# Nanobody substitutions against NosA

The target is the type III export apparatus protein NosA from Vibrionaceae.

Target sequence: MLDQMMKSLAVTLGVEDFIASNNGSYDIEVDQMSLTIRKQSSWLVWETVLPFQFEQHLNYQQEQALKHCMQLSLKTLRNAQSTLTVDHNNQLMVQGKMSMVNAAQEEFYSQLSQHVNLVAQFSDLLEHQSVNHSVNHRVWIP

Starting nanobody, numbered sequentially along the chain: QVQLQESGGGLVQAGGSLRLSCAASGNPLGLLRRGWYRQAPGKEREFVAAINIFGSANYADSVKGRFTISRDNAKNTVYLQMNSLKPEDTAVYYCASGRGKYWGQGTQVTVSS

Folding the sequences together gives this model.
Amino acid sequence: MLDQMMKSLAVTLGVEDFIASNNGSYDIEVDQMSLTIRKQSSWLVWETVLPFQFEQHLNYQQEQALKHCMQLSLKTLRNAQSTLTVDHNNQLMVQGKMSMVNAAQEEFYSQLSQHVNLVAQFSDLLEHQSVNHSVNHRVWIP
Amino acid sequence: QVQLQESGGGLVQAGGSLRLSCAASGNPLGLLRRGWYRQAPGKEREFVAAINIFGSANYADSVKGRFTISRDNAKNTVYLQMNSLKPEDTAVYYCASGRGKYWGQGTQVTVSS
């Protein structure tokens, strides 16, 4: 059950219990990025929207950032259940899932950890796309 | 607001070990990734190690196998165990959180040959 898995997660992380929304989903903030966790049929699904909106015209820097994200996504294909995709609002996102049947808490924990790491790396690659990108002080975070 | 305080730096002979600590003040803001960066004189700040709230760690290639990052969520503290230290590890080591939003003041590590 998702609620029990989220309760166990909070204990392991040493934080207060997470509170589900009315629809049973969990919306939490990890490292200043959103993370939504929900049940869909027999699947546990987690997702993060990235700060990249597809527009009719992408400039060169946007195209390069997207290319690097796709290259990174390919390198992680074997180990991660989280993949790069696009949501209904044309925003880039990372989504993962696992079966609730025989779901192990350790697997859930491991997949969320990999998801958060991927999101951080994608976000770093995309942050070079701001109007004043790269002229400000940079902090390298892999 | 998160405040970060490093400790454990100092002078050590090559081949020696040090353990750095980074304590966060107040509410840890839950789920923030914690990391270590370093800056040697005349060089740009470089990544050393980071650990997410779930315990997954990443390391710069130059320190893999020698340094170990860990966290104690109950104490809001992150540790960097530095073994087999080399003179090129000499730098000011900074604790960071929130993808670089919060920084400590830094602690000097000096490795003599």
């Amino acid at each position: 059950m998702l609620d029990q898995m989220m309760k166990s997660l909070a204990v392991t992380l040493g934080v207060e219990d997470f509170i589900a929304s009315n629809n049973g989903s969990y919306d939490i903030e990890v490292d200043q990025m959103s993370l939504t966790i929900r049940k869909q049929s027999s699947w546990l699904v987690w997702e993060t929207v990235l700060p990249f909106q597809f527009e009719q015209h992408l400039n060169y820097q946007q195209e390069q950032a997207l290319k690097h994200c796709m290259q990174l996504s390919l390198k992680t294909l074997r180990n991660a259940q989280s993949t790069l995709t696009v949501d209904h609002n044309n925003q880039l996102m990372v989504q993962g899932k696992m079966s609730m049947v025989n779901a192990a808490q350790e697997e859930f924990y491991s997949q969320l950890s990999q998801h958060v790491n991927l999101v951080a790396q994608f976000s770093d690659l995309l942050e070079h796309q701001s109007v004043n990108h790269s002229v400000n002080h940079r902090v390298w975070i892999p | 607001q998160v405040q970060l305080q490093e400790s454990g730096g100092g002078l050590v002979q090559a081949g020696g070990s040090l353990r750095l600590s980074c304590a966060a003040s107040g509410n840890p803001l839950g789920l923030l990734r914690r990391g270590w960066y370093r800056q040697a004189p005349g060089k740009e700040r470089e990544f050393v190690a980071a650990i997410n709230i779930f315990g997954s760690a990443n390391y710069a290639d130059s320190v893999k196998g020698r340094f170990t990052i860990s966290r104690d969520n109950a104490k809001n503290t992150v540790y960097l165990q530095m073994n087999s230290l080399k003179p090129e590890d000499t730098a000011v080591y900074y604790c960071a959180s929130g993808r670089g939003k919060y920084w400590g003041q830094g602690t000097q590590v000096t490795v003599s040959s």

Every structure here, and every gain, loss or neutral effect, is computed rather than measured.

## Trial 1: I53V/F54T

Both substitutions shrink CDR2 residues. Their original contacts are unknown because the starting design, our first incumbent, has no reliable pose. Does binding gain, lose or stay put?

Prediction: It loses. The variant also lacks a reliable pose, so contacts cannot explain why.

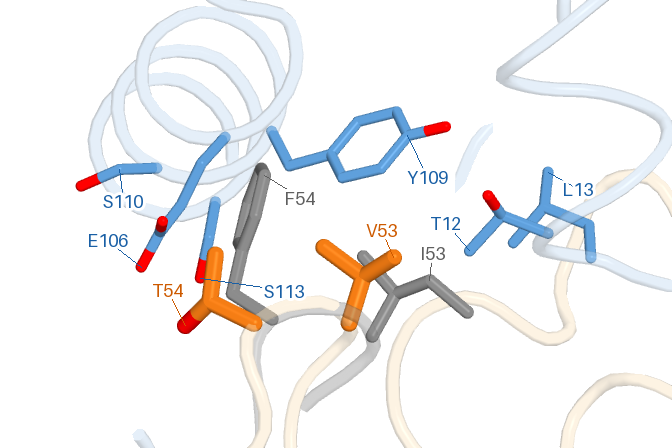
F54T/I53V near target L13 and Y109, with the old binder overlaid on the new pose; close-ups show old side chains gray, new ones orange and target residues blue. Each close-up shows one of several predicted models, with close polar atoms joined by dashes; the text follows the consensus of the predictions, so the two can differ.

## Trial 2: R33E/R99Q

These replace arginines in CDR1 and CDR3, neither with known contacts. Which way does binding move?

Prediction: Downward. The binder sheds positive charge, but the pose remains too uncertain to interpret.

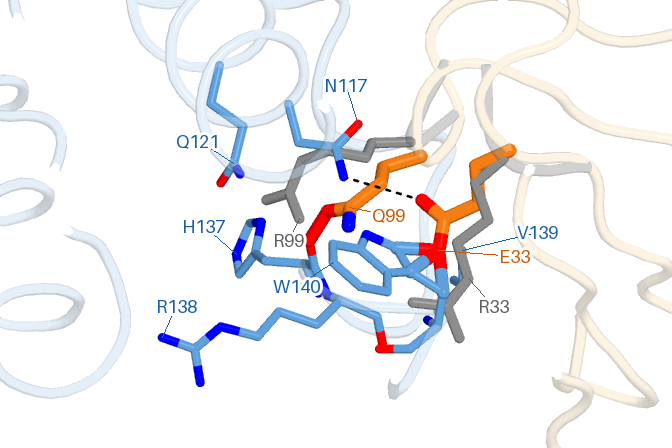
R99Q/R33E near target N117 and W140, with the old binder overlaid on the new pose.

## Trial 3: G98Y/R99F

Aromatic rings replace adjacent CDR3 residues whose partners are unknown. Is this variant at least as good as the incumbent?

Prediction: No, it falls short. Again, no trustworthy pose emerges to suggest a reason.

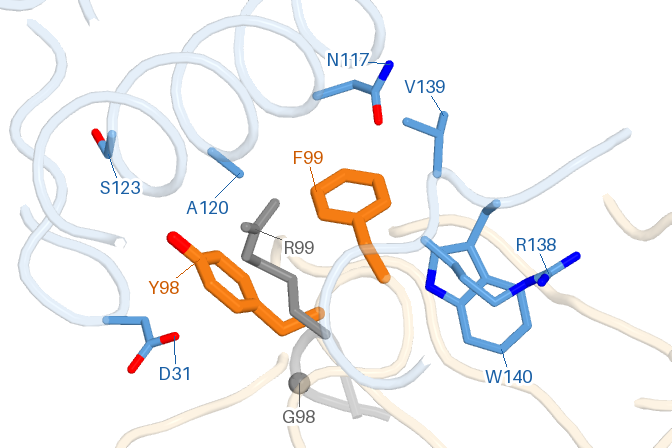
R99F/G98Y near target D31 and R138.

## Trial 4: S56D/G98A

CDR2 gains an acid and CDR3 a methyl group, at positions with no established contacts. What does this do to binding?

Prediction: It enhances binding, and the variant becomes the incumbent. A credible pose appears, with binder D56 hydrogen-bonding to target S113 and binder A98 resting against target Q32. The carboxylate may anchor CDR2 while alanine stiffens CDR3, but their contributions cannot be separated.

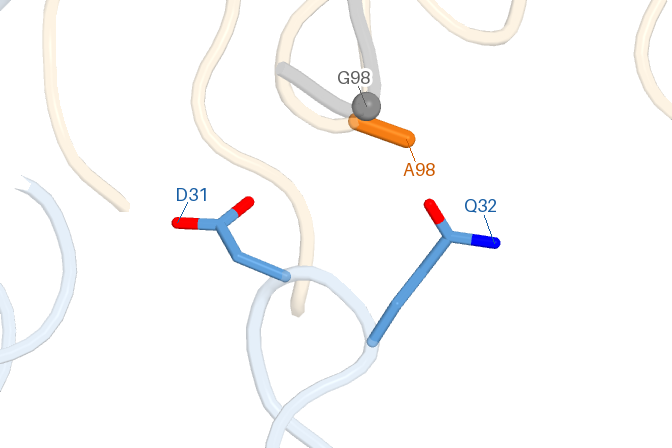
G98A beside target D31 and Q32.

## Trial 5: R33I/A50I

Binder R33 hydrogen-bonds to target N117, lies against W140 and bonds through its backbone to D31. Binder A50, in CDR2, has no steady partner. Gain, loss or no real change?

Prediction: Gain, and both substitutions carry forward. Both isoleucines touch target W140, and binder I33 also meets target D31. Binder D56 picks up the bond to target N117, although binder R99 loses a salt bridge to target D124. Nonpolar cover for the tryptophan plausibly outweighs the lost bonds.

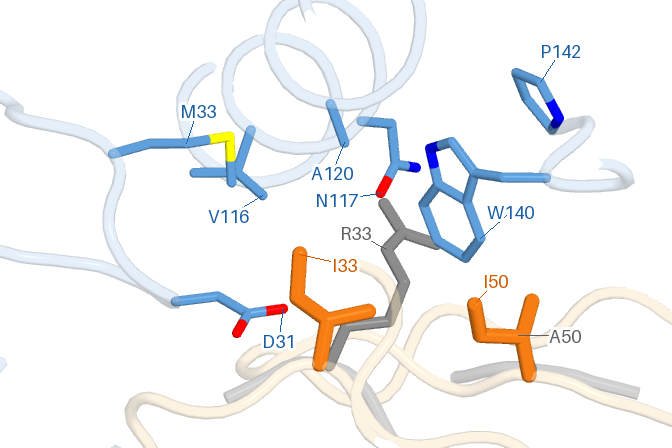
R33I/A50I around target D31 and W140.

## Trial 6: L32K/K101D

Binder L32 grazes target D31, and binder K101, in CDR3, leans on target Q32. Which direction does binding take?

Prediction: Downward. Binder K32 forms no salt bridge, and D101 only brushes target Q32 and R138. The pose shifts, breaking the backbone bond between binder L31 and target D31. Placing opposite charges nearby apparently does not ensure that they pair.

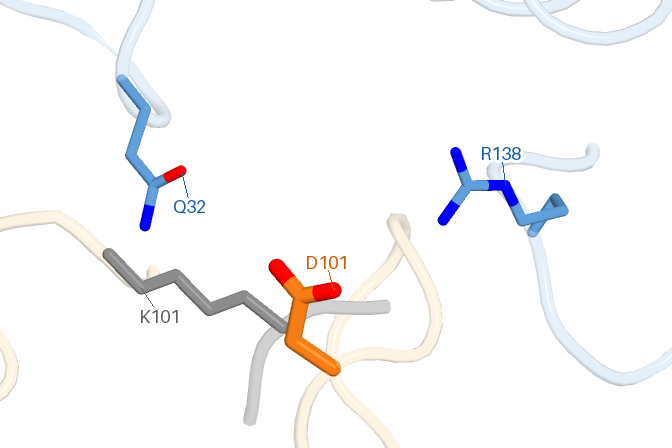
K101D near target Q32 and R138.

## Trial 7: I33Q/N52R

Binder I33 contacts target D31 and W140, while binder N52, in CDR2, hydrogen-bonds to target S113 and N117. Can the variant match the incumbent?

Prediction: No, it falls short. Binder Q33 bonds to target D31 but leaves W140, and binder R52 merely skims target N117 as the pose moves. Arginine is probably too long to reproduce asparagine's close bonds to the helix.

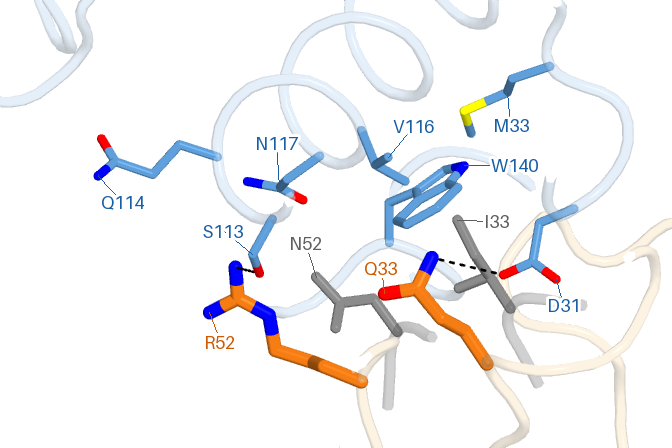
I33Q/N52R near target D31, S113 and N117.

## Trial 8: G30S/I50A

Binder G30, in CDR1, has no steady contact, and binder I50 sits against target W140. How is binding affected?

Prediction: It is severely impaired. Binder S30 finds no lasting partner, and A50 still touches target W140. Binder D56 loses its bond to target N117, and binder R99 its packing against target D31. Removing isoleucine's bulk may loosen the surrounding interface.

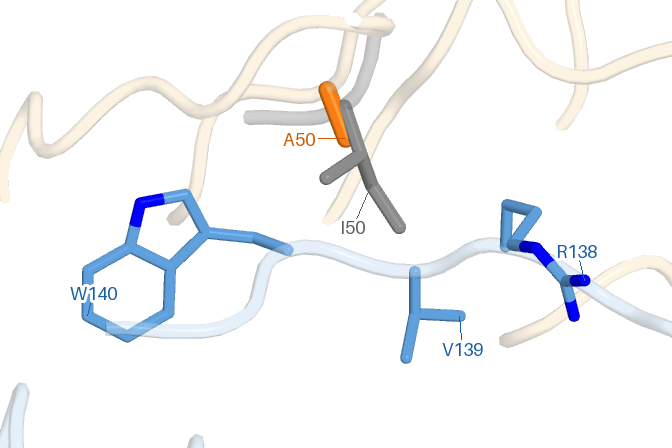
I50A beside target V139 and W140.

## Trial 9: I53V/F54M

Binder I53 contacts target L13 and V30. Binder F54 nestles among target L9, L13, Y109, L112 and S113. Gain, loss or little difference?

Prediction: A large loss. In a shifted pose, binder V53 trades target L13 for V116, and binder M54 no longer reaches target Y109 or L112. Flexible methionine probably fills this largely hydrophobic pocket less well than a flat ring.

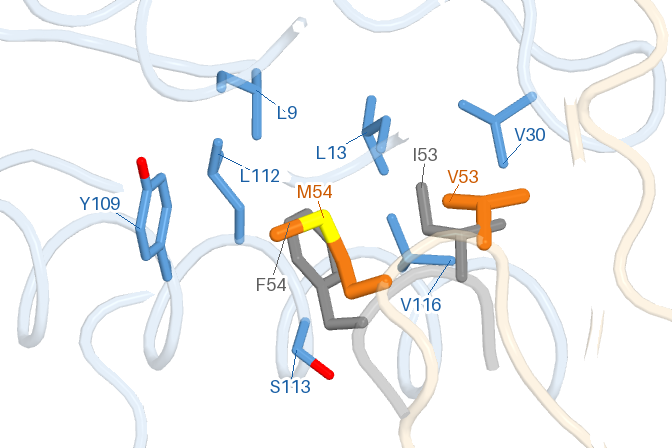
F54M/I53V among target L13, V30, Y109 and L112.

## Trial 10: P28K/F54W

Binder P28, in CDR1, has no stable partner, while F54 occupies the pocket between target L13 and Y109. Where does binding go?

Prediction: Sharply downward. No reliable pose remains. Tryptophan may be too large for the pocket, or losing proline may unsettle CDR1.

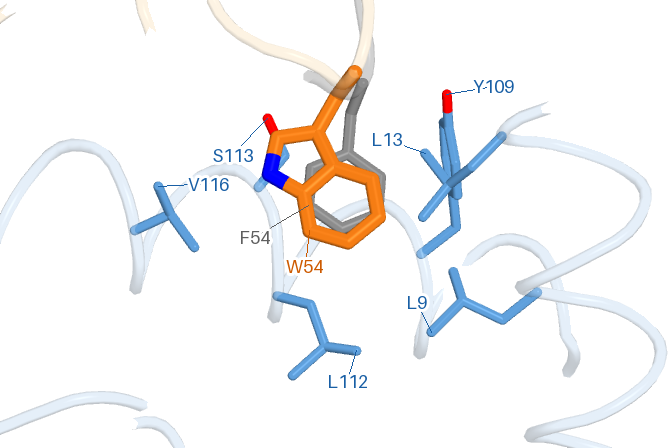
F54W near target L9, L13 and Y109.

## Trial 11: G30S/R34M

Neither of these CDR1 residues steadily touches the target. Does the variant meet the incumbent's standard?

Prediction: Yes, and far surpasses it, becoming the new incumbent. Binder S30 lightly touches target L13, G14 and V15, while binder M34 has no steady contact. Binder I33 gains a backbone bond to target D31, and framework Y37 lies against target R138 and bonds to its backbone.

The benefit looks indirect, perhaps through loop shape or removal of a positive charge that repelled target R138. G30S also appeared in trial 8's loss, so it is no guarantee of improvement.

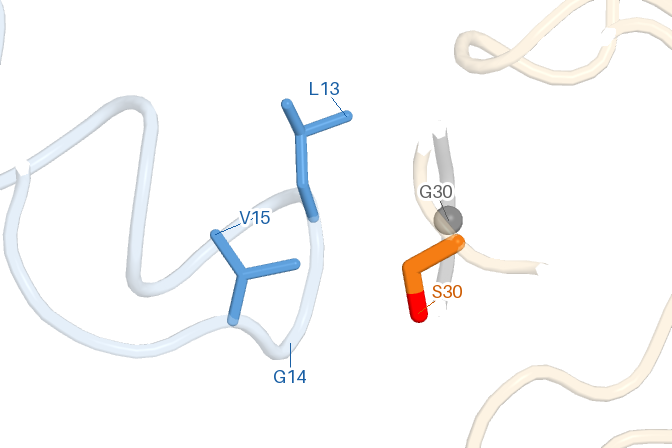
G30S beside target L13, G14 and V15.

## Trial 12: I53V/N58R

Binder I53 touches target L13 and V30, and binder N58, in CDR2, rests on target W140. What happens to binding?

Prediction: It is greatly impaired. Binder V53 keeps its partners, but R58 has no steady one. The pose shifts, and framework Y37 and R45 lose their bonds to target R138 and N136, respectively. Arginine may fit poorly beside this loop, though I53V could contribute.

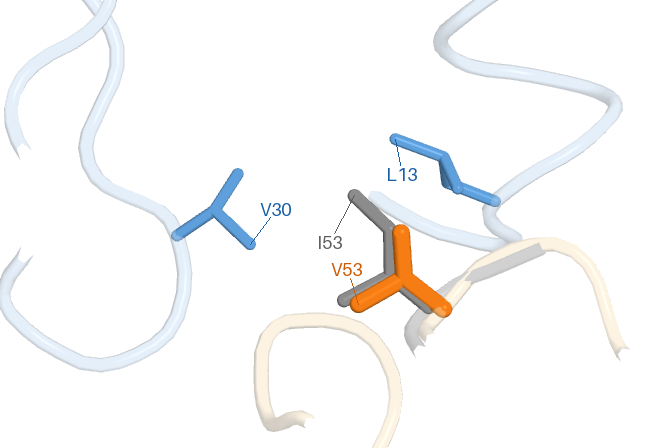
I53V beside target L13 and V30.

## Trial 13: S30G/F54Y

Binder S30 brushes target L13 through V15, and binder F54 fills the hydrophobic pocket. Gain, loss or no change?

Prediction: A large loss, with no dependable pose. Tyrosine's hydroxyl may be costly to bury, and glycine may make CDR1 too mobile.

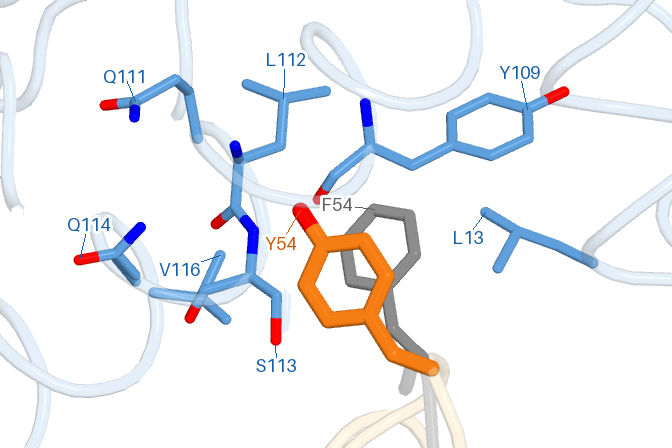
F54Y near target L13 and Y109, with the variant overlaid on the incumbent's pose.

## Trial 14: S30I/R99Y

Binder S30 makes only light contact. Binder R99 forms a salt bridge with target E127, lies along D31, M33 and S123, and bonds through its backbone to D31. Which way does binding shift?

Prediction: Steeply downward, leaving no credible pose. Tyrosine cannot supply the salt bridge, and isoleucine may crowd the target loop; either could be responsible.

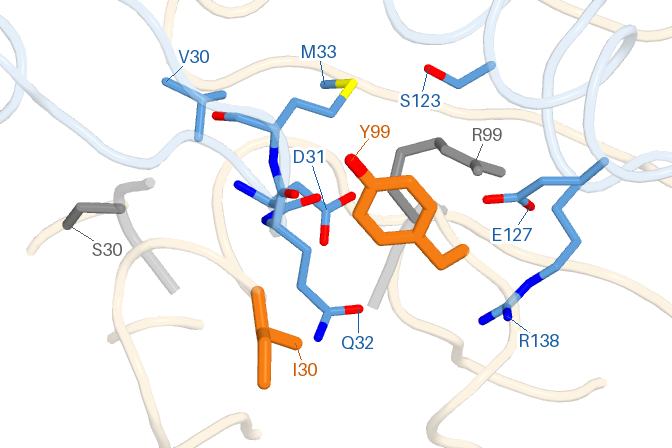
R99Y/S30I near target D31 and E127, with the variant overlaid on the incumbent's pose.

## Trial 15: N52M/G100N

Binder N52 bonds to target S113 and N117 and touches V116. Binder G100, in CDR3, makes a backbone bond to target R138. Does the variant hold its own against the incumbent?

Prediction: No, it falls far short. Binder M52 retains only nonpolar contact with target N117, while binder N100 engages target V139 and W140 instead of R138. The pose moves, and the framework bonds to target N136 and R138 disappear. As with N52R, losing the compact amide probably matters.

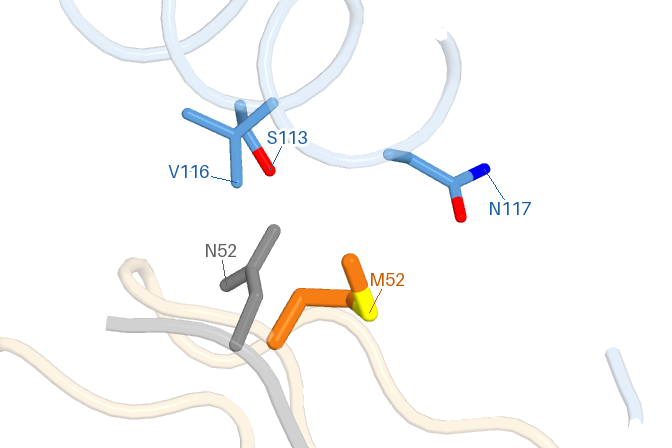
N52M beside target S113, V116 and N117.

## Trial 16: L32R/F54I

Binder L32 lies against target D31, and binder F54 sits in its pocket. What effect do these substitutions have on binding?

Prediction: They impair it greatly. Binder R32 gains a salt bridge to target D31, but binder I54 touches only target S113, and binder Y37 releases target R138. The new charge pair seemingly cannot compensate for a vacated pocket.

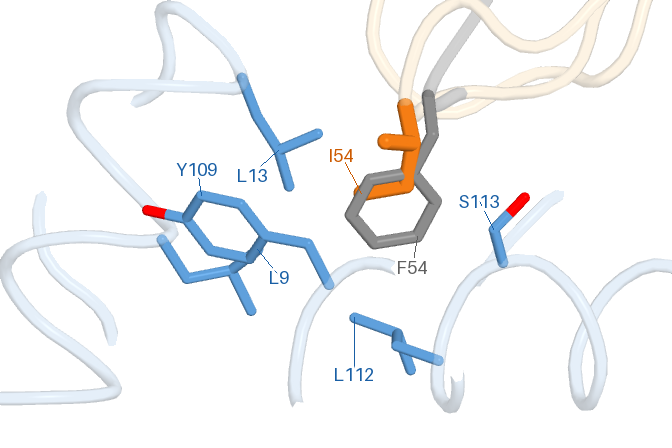
F54I near target L9, L13, Y109 and S113.

## What NosA wants from a binder

The best design comes from trial 11 and carries G30S/R33I/R34M/A50I/S56D/G98A. It is predicted to bind far better than the start, with a confidently modelled interface.

Final sequence: QVQLQESGGGLVQAGGSLRLSCAASGNPLSLLIMGWYRQAPGKEREFVAIINIFGDANYADSVKGRFTISRDNAKNTVYLQMNSLKPEDTAVYYCASARGKYWGQGTQVTVSS

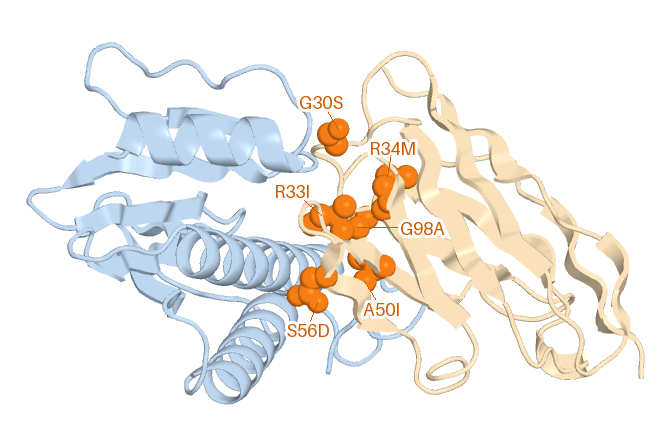
The final complex, with target pale blue, binder pale orange and substituted side chains as orange spheres.

On the target's helices, the predictions favor binder F54 in the pocket of L9, L13, Y109, L112 and S113, with binder I53 alongside. They also favor short polar side chains: binder N52 bonding to target S113 and N117, and binder D56 to target S113.

Around target D31, they favor backbone bonds from binder L31, I33, A98 and R99, whose long, positive side chain also reaches target E127. The target's N136–W140 loop is held by nonpolar binder F47, I50 and W103, contact from N58, and hydrogen bonds from Y37, R45 and the CDR3 backbone. Serine at binder position 30 and methionine at 34 are favored together, despite little direct contact.

The predictions argue against replacing binder F54, I53, N52 or R99, shrinking I50, or adding positive charge at binder positions 32 and 58. Because substitutions always came in pairs, these preferences for individual positions remain inferences.